The target is a helix-turn-helix transcriptional regulator from Hyphomonadaceae, and our sequence may be just one domain of it.

Target sequence: MTRKPDPSVDYQIGQRIRSARIEASMTQSDLGQALGCSSQQIHKYERGSNRVSAGTLFIIAEALGQNLEWFFLDAKKPDAVQFSGSYQIH

Our binder is a nanobody of 122 residues, starting from: QVQLVETGGGLVQAGGSLRLSCAASGNIARLSRMGWYRQAPGKQRELVAAITRIGMEIYADSVQGRFTISRDNAKNAVYLQMNSLTPEDTAVYFCNALVRGPDGTGPAERYWGQGTQVTVSS

Backbone model:
């Protein structure tokens, strides 16, 4: 079953992959070697149009020398987290 | 801070071999990926090879099959065996190290050696 990318979370992960890859002076082909995939697949991850599995992201983090957590920590939760102070919790 | 010390550059004839070494010291507790980049005059710095703490190796297409990277985690050192050298491999080679942020919120810090010249004559 294929799920659509989550625009807010998947875009952030993709943007961070791209930023870290460029900082490392790596091509999309270089990163694709580490994952065993094509540069086109890397492009889709970076755009957020393909969801990155946890296992794939672990390999990406290793190849780029980044903490795995860094790809997630600024990701926004659904609006419920931001509205917790606006609702009565019973 | 992290210090990187490269050795092993020099002049070699085409078809020859060289071995580069780089050792990291200083604040290395979160040392992650290490590797080698090169820069020829008038060109951008490019990845040559990298190796992670768990031994994942990454190579540029132009060096695949000719160069081998290895790492000694106990010594925090990385080595590049360069075989079948051609004049196109002539460049300054820079050791690179990435150090993960302590709390995971910032990007990894990048450190560079001073570079070592590799010259391959025809």
């Amino acid at each position: 079953m294929t799920r659509k990318p989550d625009p807010s979370v998947d875009y952030q992960i993709g943007q961070r992959i791209r930023s870290a890859r460029i900082e490392a002076s790596m091509t999309q082909s270089d990163l694709g070697q580490a994952l065993g995939c094509s540069s086109q697949q890397i492009h889709k991850y970076e755009r957020g149009s393909n969801r990155v599995s946890a296992g794939t992201l672990f390999i990406i983090a290793e190849a780029l020398g980044q903490n795995l957590e860094w790809f997630f920590l600024d990701a926004k939760k659904p609006d419920a987290v931001q509205f917790s102070g606006s609702y009565q919790i019973h | 801070q992290v210090q990187l010390v490269e050795t092993g550059g020099g002049l070699v004839q085409a078809g020859g071999s060289l071995r580069l070494s780089c050792a990291a010291s200083g604040n290395i507790a979160r040392l992650s990926r290490m590797g080698w980049y090169r820069q020829a005059p008038g060109k951008q710095r490019e990845l040559v090879a990298a190796i992670t703490r768990i031994g994942m190796e990454i190579y540029a297409d132009s060096v695949q099959g000719r160069f081998t990277i290895s790492r000694d985690n106990a010594k925090n050192a990385v080595y590049l065996q360069m075989n079948s050298l051609t004049p196109e491999d002539t460049a300054v080679y820079f050791c690179n190290a990435l150090v993960r942020g302590p709390d995971g919120t910032g990007p990894a810090e990048r450190y560079w050696g001073q570079g070592t010249q590799v010259t391959v004559s025809s």

The site is mostly helical. It takes in the target's E23 to A34, the helix carrying E62 and A63, the loop from G65 to N67, and the helix carrying W70. Numbering runs sequentially along each chain, with no antibody scheme.

Every structure and outcome we discuss is a model's prediction, untested by experiment. Each trial mutates the nanobody and is compared with the best design so far, the reference. Mutations come in groups, so we can seldom single one out.

## Trial 1

We begin with R30S in CDR1, R33Y nearby and R110P in CDR3, and the result is a far poorer predicted binder. In the reference, R33 hydrogen-bonds to the backbone of target A63, and R110 to that of target E23, while R30 has no lasting contact. The new side chains may be unable to replace those bonds, but the mutant cannot be placed reliably, so that is only an inference.

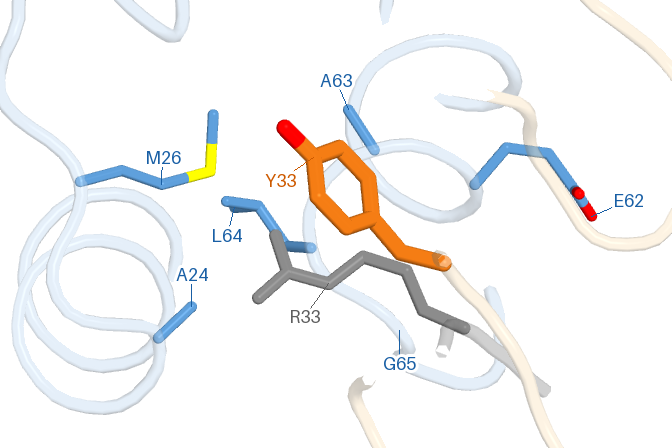
R33Y is shown near target E62, A63 and G65, with the old side chain gray, the new one orange and the target's residues blue. These views use one predicted model apiece and draw its polar contacts as dashes; the text goes by what most predictions agree on, which may be fewer bonds.

## Trial 2

With T52H and I58L in CDR2, plus R100H in CDR3, the nanobody is predicted to bind much more weakly. Originally, T52 rests against target E62, I58 against target M26, A34 and A63, and R100 along the target's G65 loop. Three contact points change shape at once, and without a trustworthy model of the complex we cannot tell which matters.

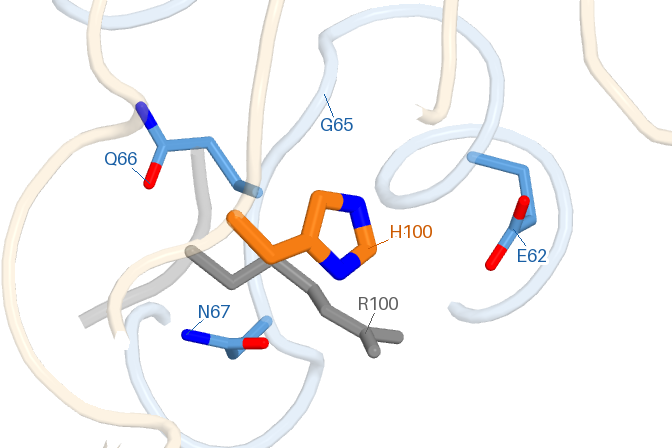
R100H appears with target E62, G65, Q66 and N67.

## Trial 3

R33Y, T105F and P107Q give a poorer predicted binder. The tyrosine leans on target G65 but loses arginine's bond to the A63 backbone. In CDR3, F105 meets target E69 instead of L73, while Q107 stays against target W70. Binder R110 also loses its backbone bond, and binder D61 comes close to target D30, a pairing of like charges that may add to the cost.

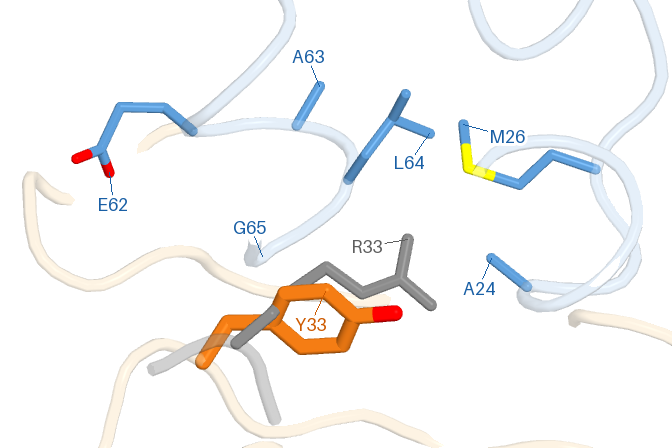
R33Y is drawn beside target A63, L64 and G65.

## Trial 4

Next come G101S and R110H, both in CDR3, and the design is predicted to bind more tightly. S101 keeps glycine's main-chain hydrogen bond to target N67. H110 gives up the bond to the target's E23 backbone but lies against both E23 and A24. The ring may fit there better, or serine may steady the loop, though binder L47 and L98 lose contacts. Both mutations enter the reference.

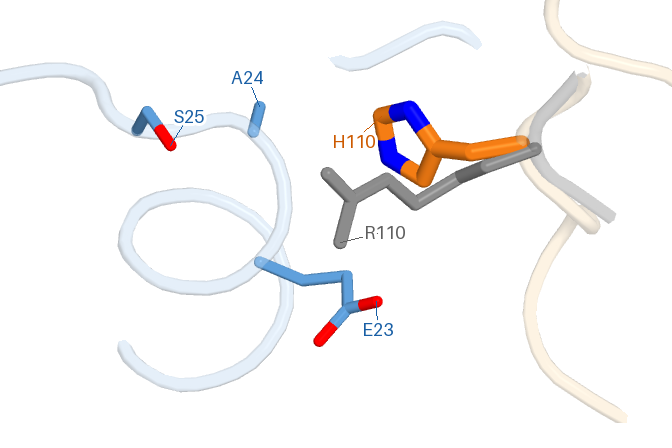
R110H is shown against target E23, A24 and S25.

## Trial 5

Combining R33Y, R100Q and P107G makes a much poorer predicted binder. Tyrosine again exchanges the bond to target A63 for contact with G65. Q100 bonds to the target's G65 backbone but no longer rests on Q66, and G107 only grazes target W70. Removing proline probably costs both a nonpolar surface against the tryptophan and some stiffness in the loop.

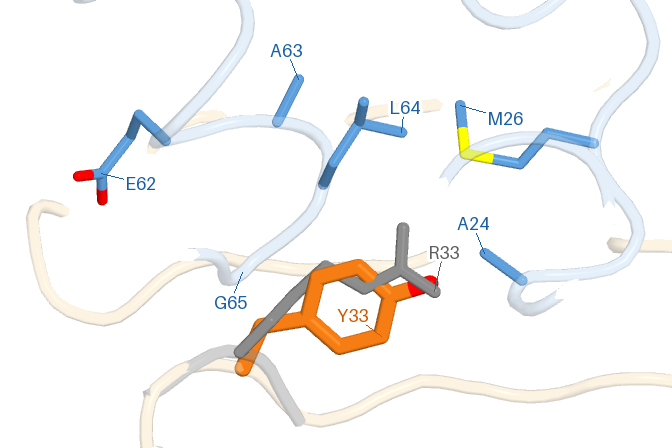
R33Y sits in a view of target E62 through G65.

## Trial 6

Two tyrosines, T52Y and G104Y, leave the nanobody predicted to bind more weakly. Y52 moves from target E62 to A63 and bonds to its backbone, while Y104 settles against target E69. Meanwhile, binder R33 loses its own bond to A63, and binder S32 lets go of target G65. The larger residue at 52 may be displacing CDR1, so that a new bond comes at the expense of old ones.

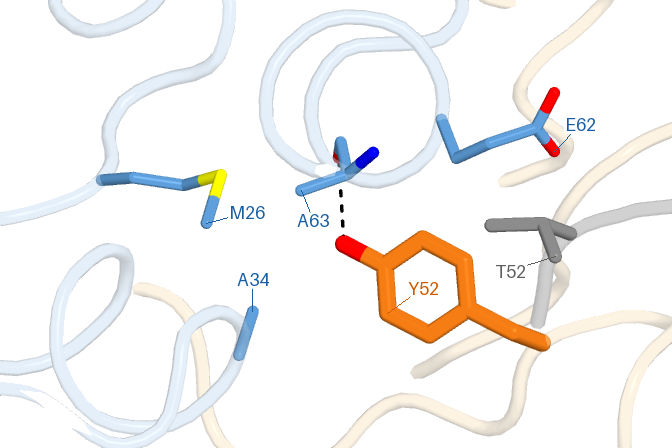
T52Y is pictured with target M26, A34, E62 and A63.

## Trial 7

After I58V, T105M and G106I, we have a poorer predicted binder. M105 reaches target L73, and I106 remains at the fringe of the interface, as glycine was. Valine, one carbon shorter than isoleucine, leaves the target's M26, A34 and A63 and touches D30 instead. Giving up that nonpolar patch is a plausible cost.

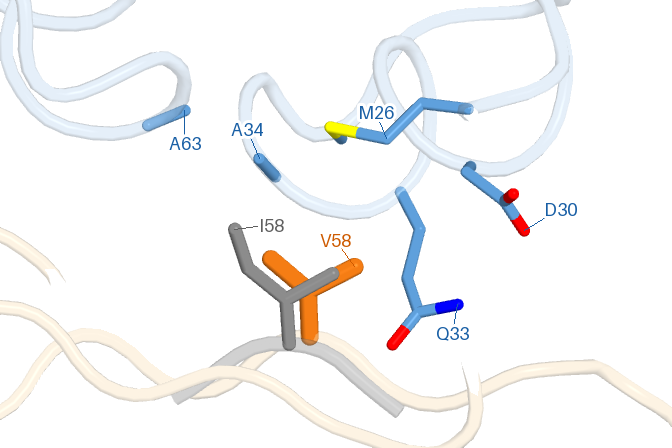
I58V is shown among target M26, D30, A34 and A63.

## Trial 8

M56L, S101P and H110P leave predicted binding about the same. In CDR2, L56 keeps target A63 and swaps I59 for A34. P101, which has no backbone NH, loses the bond to target N67, and P110 leaves target E23 and A24. New contacts from binder I58 and L98 may compensate, so those CDR3 contacts look dispensable in this setting. We keep the existing reference.

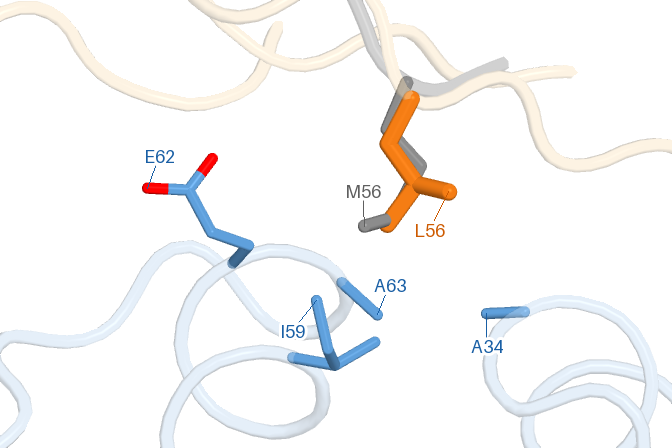
M56L appears beside target A34, I59, E62 and A63.

## Trial 9

Now we take R53S, M56L and A108S, and obtain a better predicted binder. Alanine 108 bonded to target Q66 through its main chain alone. Serine retains that bond and adds side-chain bonds to Q66 and the target's G65 backbone, which suggests a small hydroxyl suits this loop. S53 only brushes target E62, and L56 keeps A63 while leaving I59. Binder L47 and I54 gain contacts too, so the credit is uncertain. All three mutations carry forward.

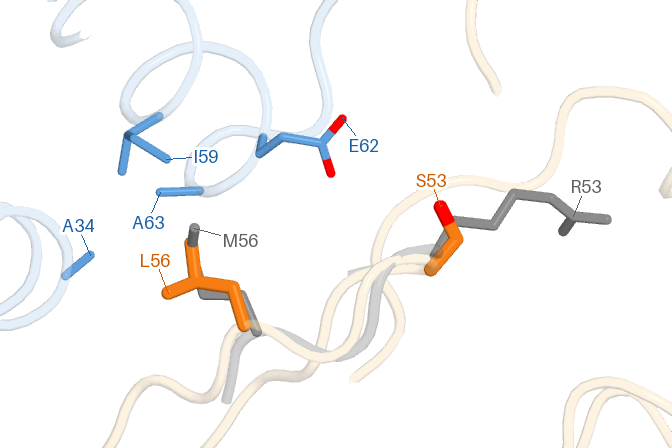
M56L and R53S are drawn with target A34, I59, E62 and A63.

## Trial 10

With the aromatic mutations S32Y, G106F and P107Y, the design is predicted to bind far more weakly. Y32 touches target G65 without serine's backbone bond, and F106 hardly engages. Y107 keeps target W70 and spreads to S19, A20 and E23, while binder H110 loses E23. The ring may crowd its neighbor, and wider contact evidently need not mean a better fit.

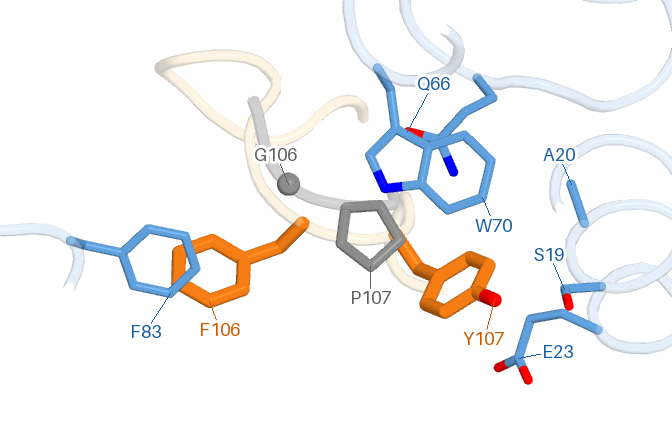
P107Y and G106F are shown near target S19, A20, E23 and W70.

## Trial 11

L98I, G104L and E109R, all in CDR3, yield a nanobody predicted to bind more tightly. I98 closes against target G65, which leucine only skimmed. L104 turns a marginal position into contact with target E69 and a main-chain hydrogen bond with the W70 backbone, plausibly anchoring the loop. Position 109 has no persistent contact before or after. Binder Q64 gains a bond to target Q33, while binder S32 loses its bond to G65. This becomes the reference.

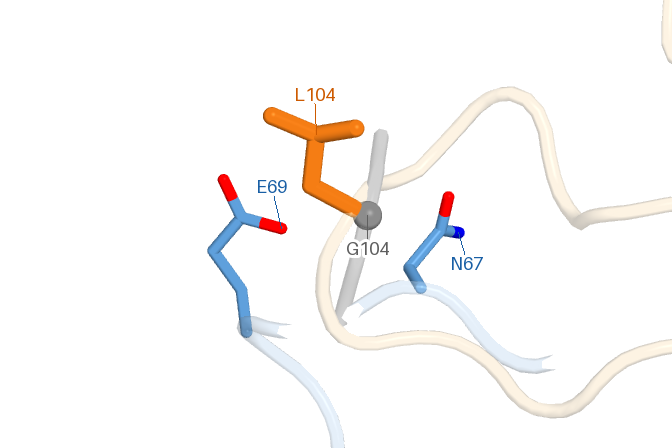
G104L is pictured beside target N67 and E69.

## Trial 12

The pair R33Y and I58M produces a far poorer predicted binder. Y33 touches target A63 without bonding to it, and M58 keeps target A34 and A63 but loses M26. Binder T52, Q64 and T105 also lose contacts. Both mutations border A63, so together they may unsettle how the whole nanobody sits.

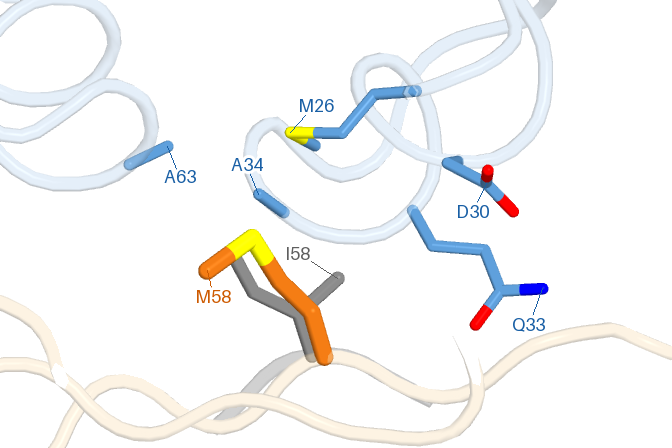
I58M is drawn with target M26, A34 and A63.

## Trial 13

For R33V, T105R and P107A, the prediction is weaker binding. R105 still meets target L73, and A107 still meets target W70. Valine, short and without a side-chain donor, cannot bond to the target's A63 backbone and scarcely reaches the surface. Binder I54 also leaves target F58. The missing bond is a likely contributor, as it is with tyrosine.

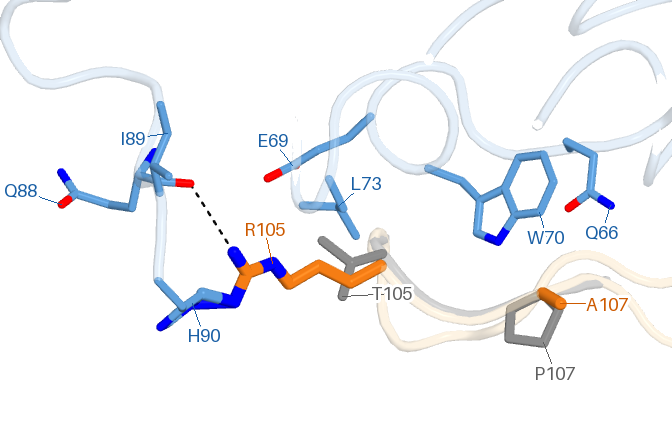
T105R and P107A appear near target E69, W70 and L73.

## Trial 14

I54L, I98Y and S108H make a much poorer predicted binder. L54 keeps target F58 and E62 and adds a main-chain bond to E62, while Y98 extends from target G65 to L64. H108 retains a side-chain bond to target Q66 but loses serine's other bonds. Further away, binder Y59 and Q64 release target Q33, and binder D61 nears target D30. Bulk against the G65 loop may be shifting the entire interface.

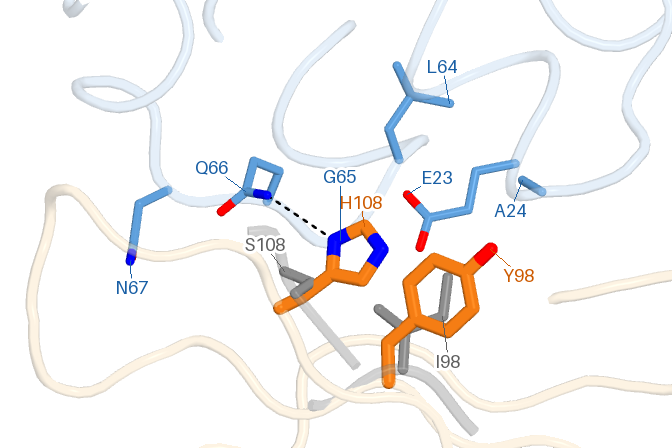
S108H and I98Y are shown along target L64 through N67.

## Trial 15

When we introduce G106P, S108A and H110N, the nanobody is predicted to bind more weakly. P106 stays peripheral, and N110 loses histidine's close fit to target E23 and A24. A108 keeps only its main-chain bond to target Q66. This supports a role for the serine hydroxyl, without isolating it.

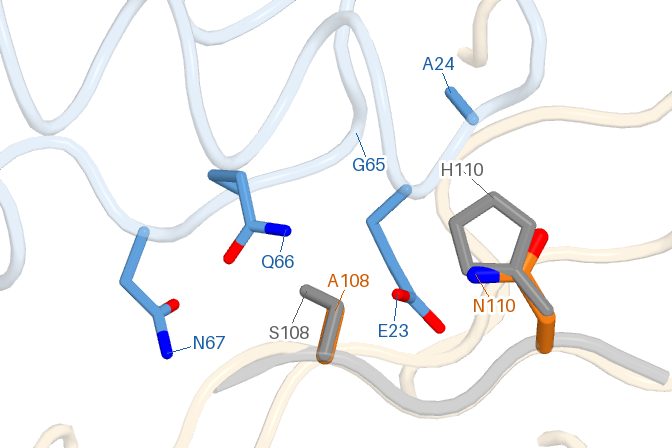
S108A and H110N are drawn with target E23, A24, G65 and Q66.

## Trial 16

T52V, Y59H and L104K bring essentially no change in predicted binding. Valine, similar in shape to threonine, still rests on target E62. H59 preserves the main-chain bond to target Q33, and K104 keeps both the contact with target E69 and the backbone bond with W70. Main-chain bonds can survive a change of side chain, which may explain the tolerance. The reference stays as it is.

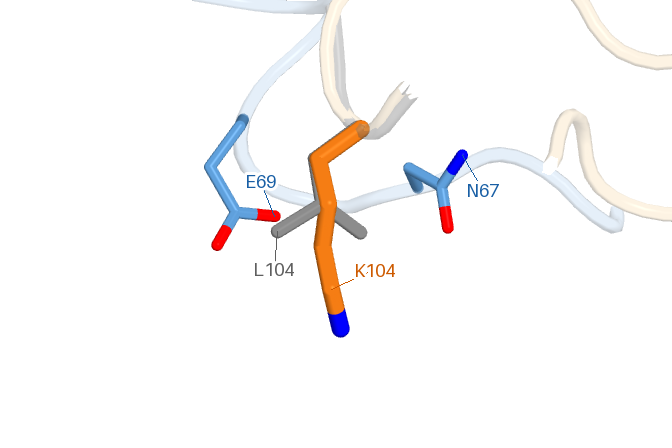
L104K is shown next to target N67 and E69.

## Trial 17

With I58E and G106T, the design is a poorer predicted binder. T106 makes only glancing contact with target W70. E58 keeps target A34 and A63 but loses M26, and binder T52 comes away from target E62. A charged carboxylate probably suits this nonpolar patch badly.

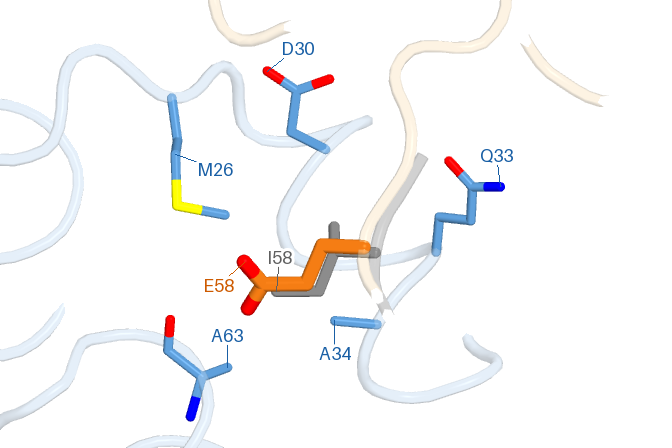
I58E is pictured among target M26, D30, A34 and A63.

## What the target wants

The best design is the reference from trial 11, carrying R53S, M56L, L98I, G101S, G104L, A108S, E109R and R110H. It is predicted to bind far more tightly than the start, with a confidently modelled interface.

Final sequence: QVQLVETGGGLVQAGGSLRLSCAASGNIARLSRMGWYRQAPGKQRELVAAITSIGLEIYADSVQGRFTISRDNAKNAVYLQMNSLTPEDTAVYFCNAIVRSPDLTGPSRHYWGQGTQVTVSS

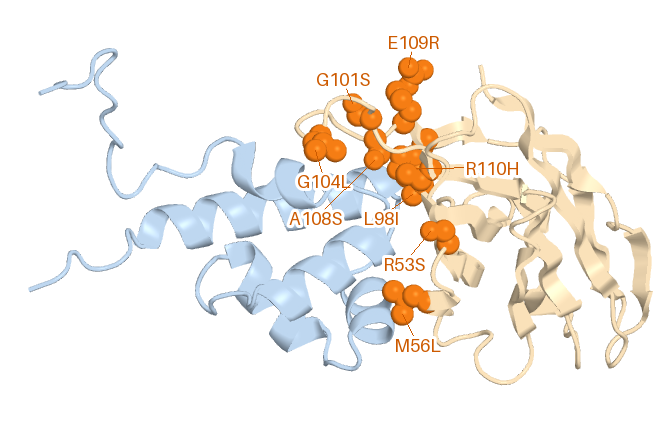
The whole final complex has the target in pale blue and the binder in pale orange, with side chains that differ from the start as orange spheres.

The predictions favor a binder that hydrogen-bonds to the target's exposed backbone. Binder R33 reaches target A63, framework Y37 reaches A24, and the small, polar S108 engages G65 and Q66. Binder R100 lies along the same target loop and, in the final model, forms a salt bridge with target E62.

Around these bonds, the predictions favor closely fitting nonpolar side chains: binder I58 against target M26, A34 and A63, I98 against G65, and P107 against W70. Position 52 appears to prefer a small branched residue, and 104 accepts leucine or lysine beside target E69.

They disfavor rings at binder positions 52, 98, 107 and 108 that are larger than the residues kept there, a charge at 58, and bringing binder D61 close to target D30. Every trial replacing R33, I58, G106 or P107 gives weaker predicted binding. Those replacements always come with other mutations, so the case for keeping these residues rests on a recurring pattern.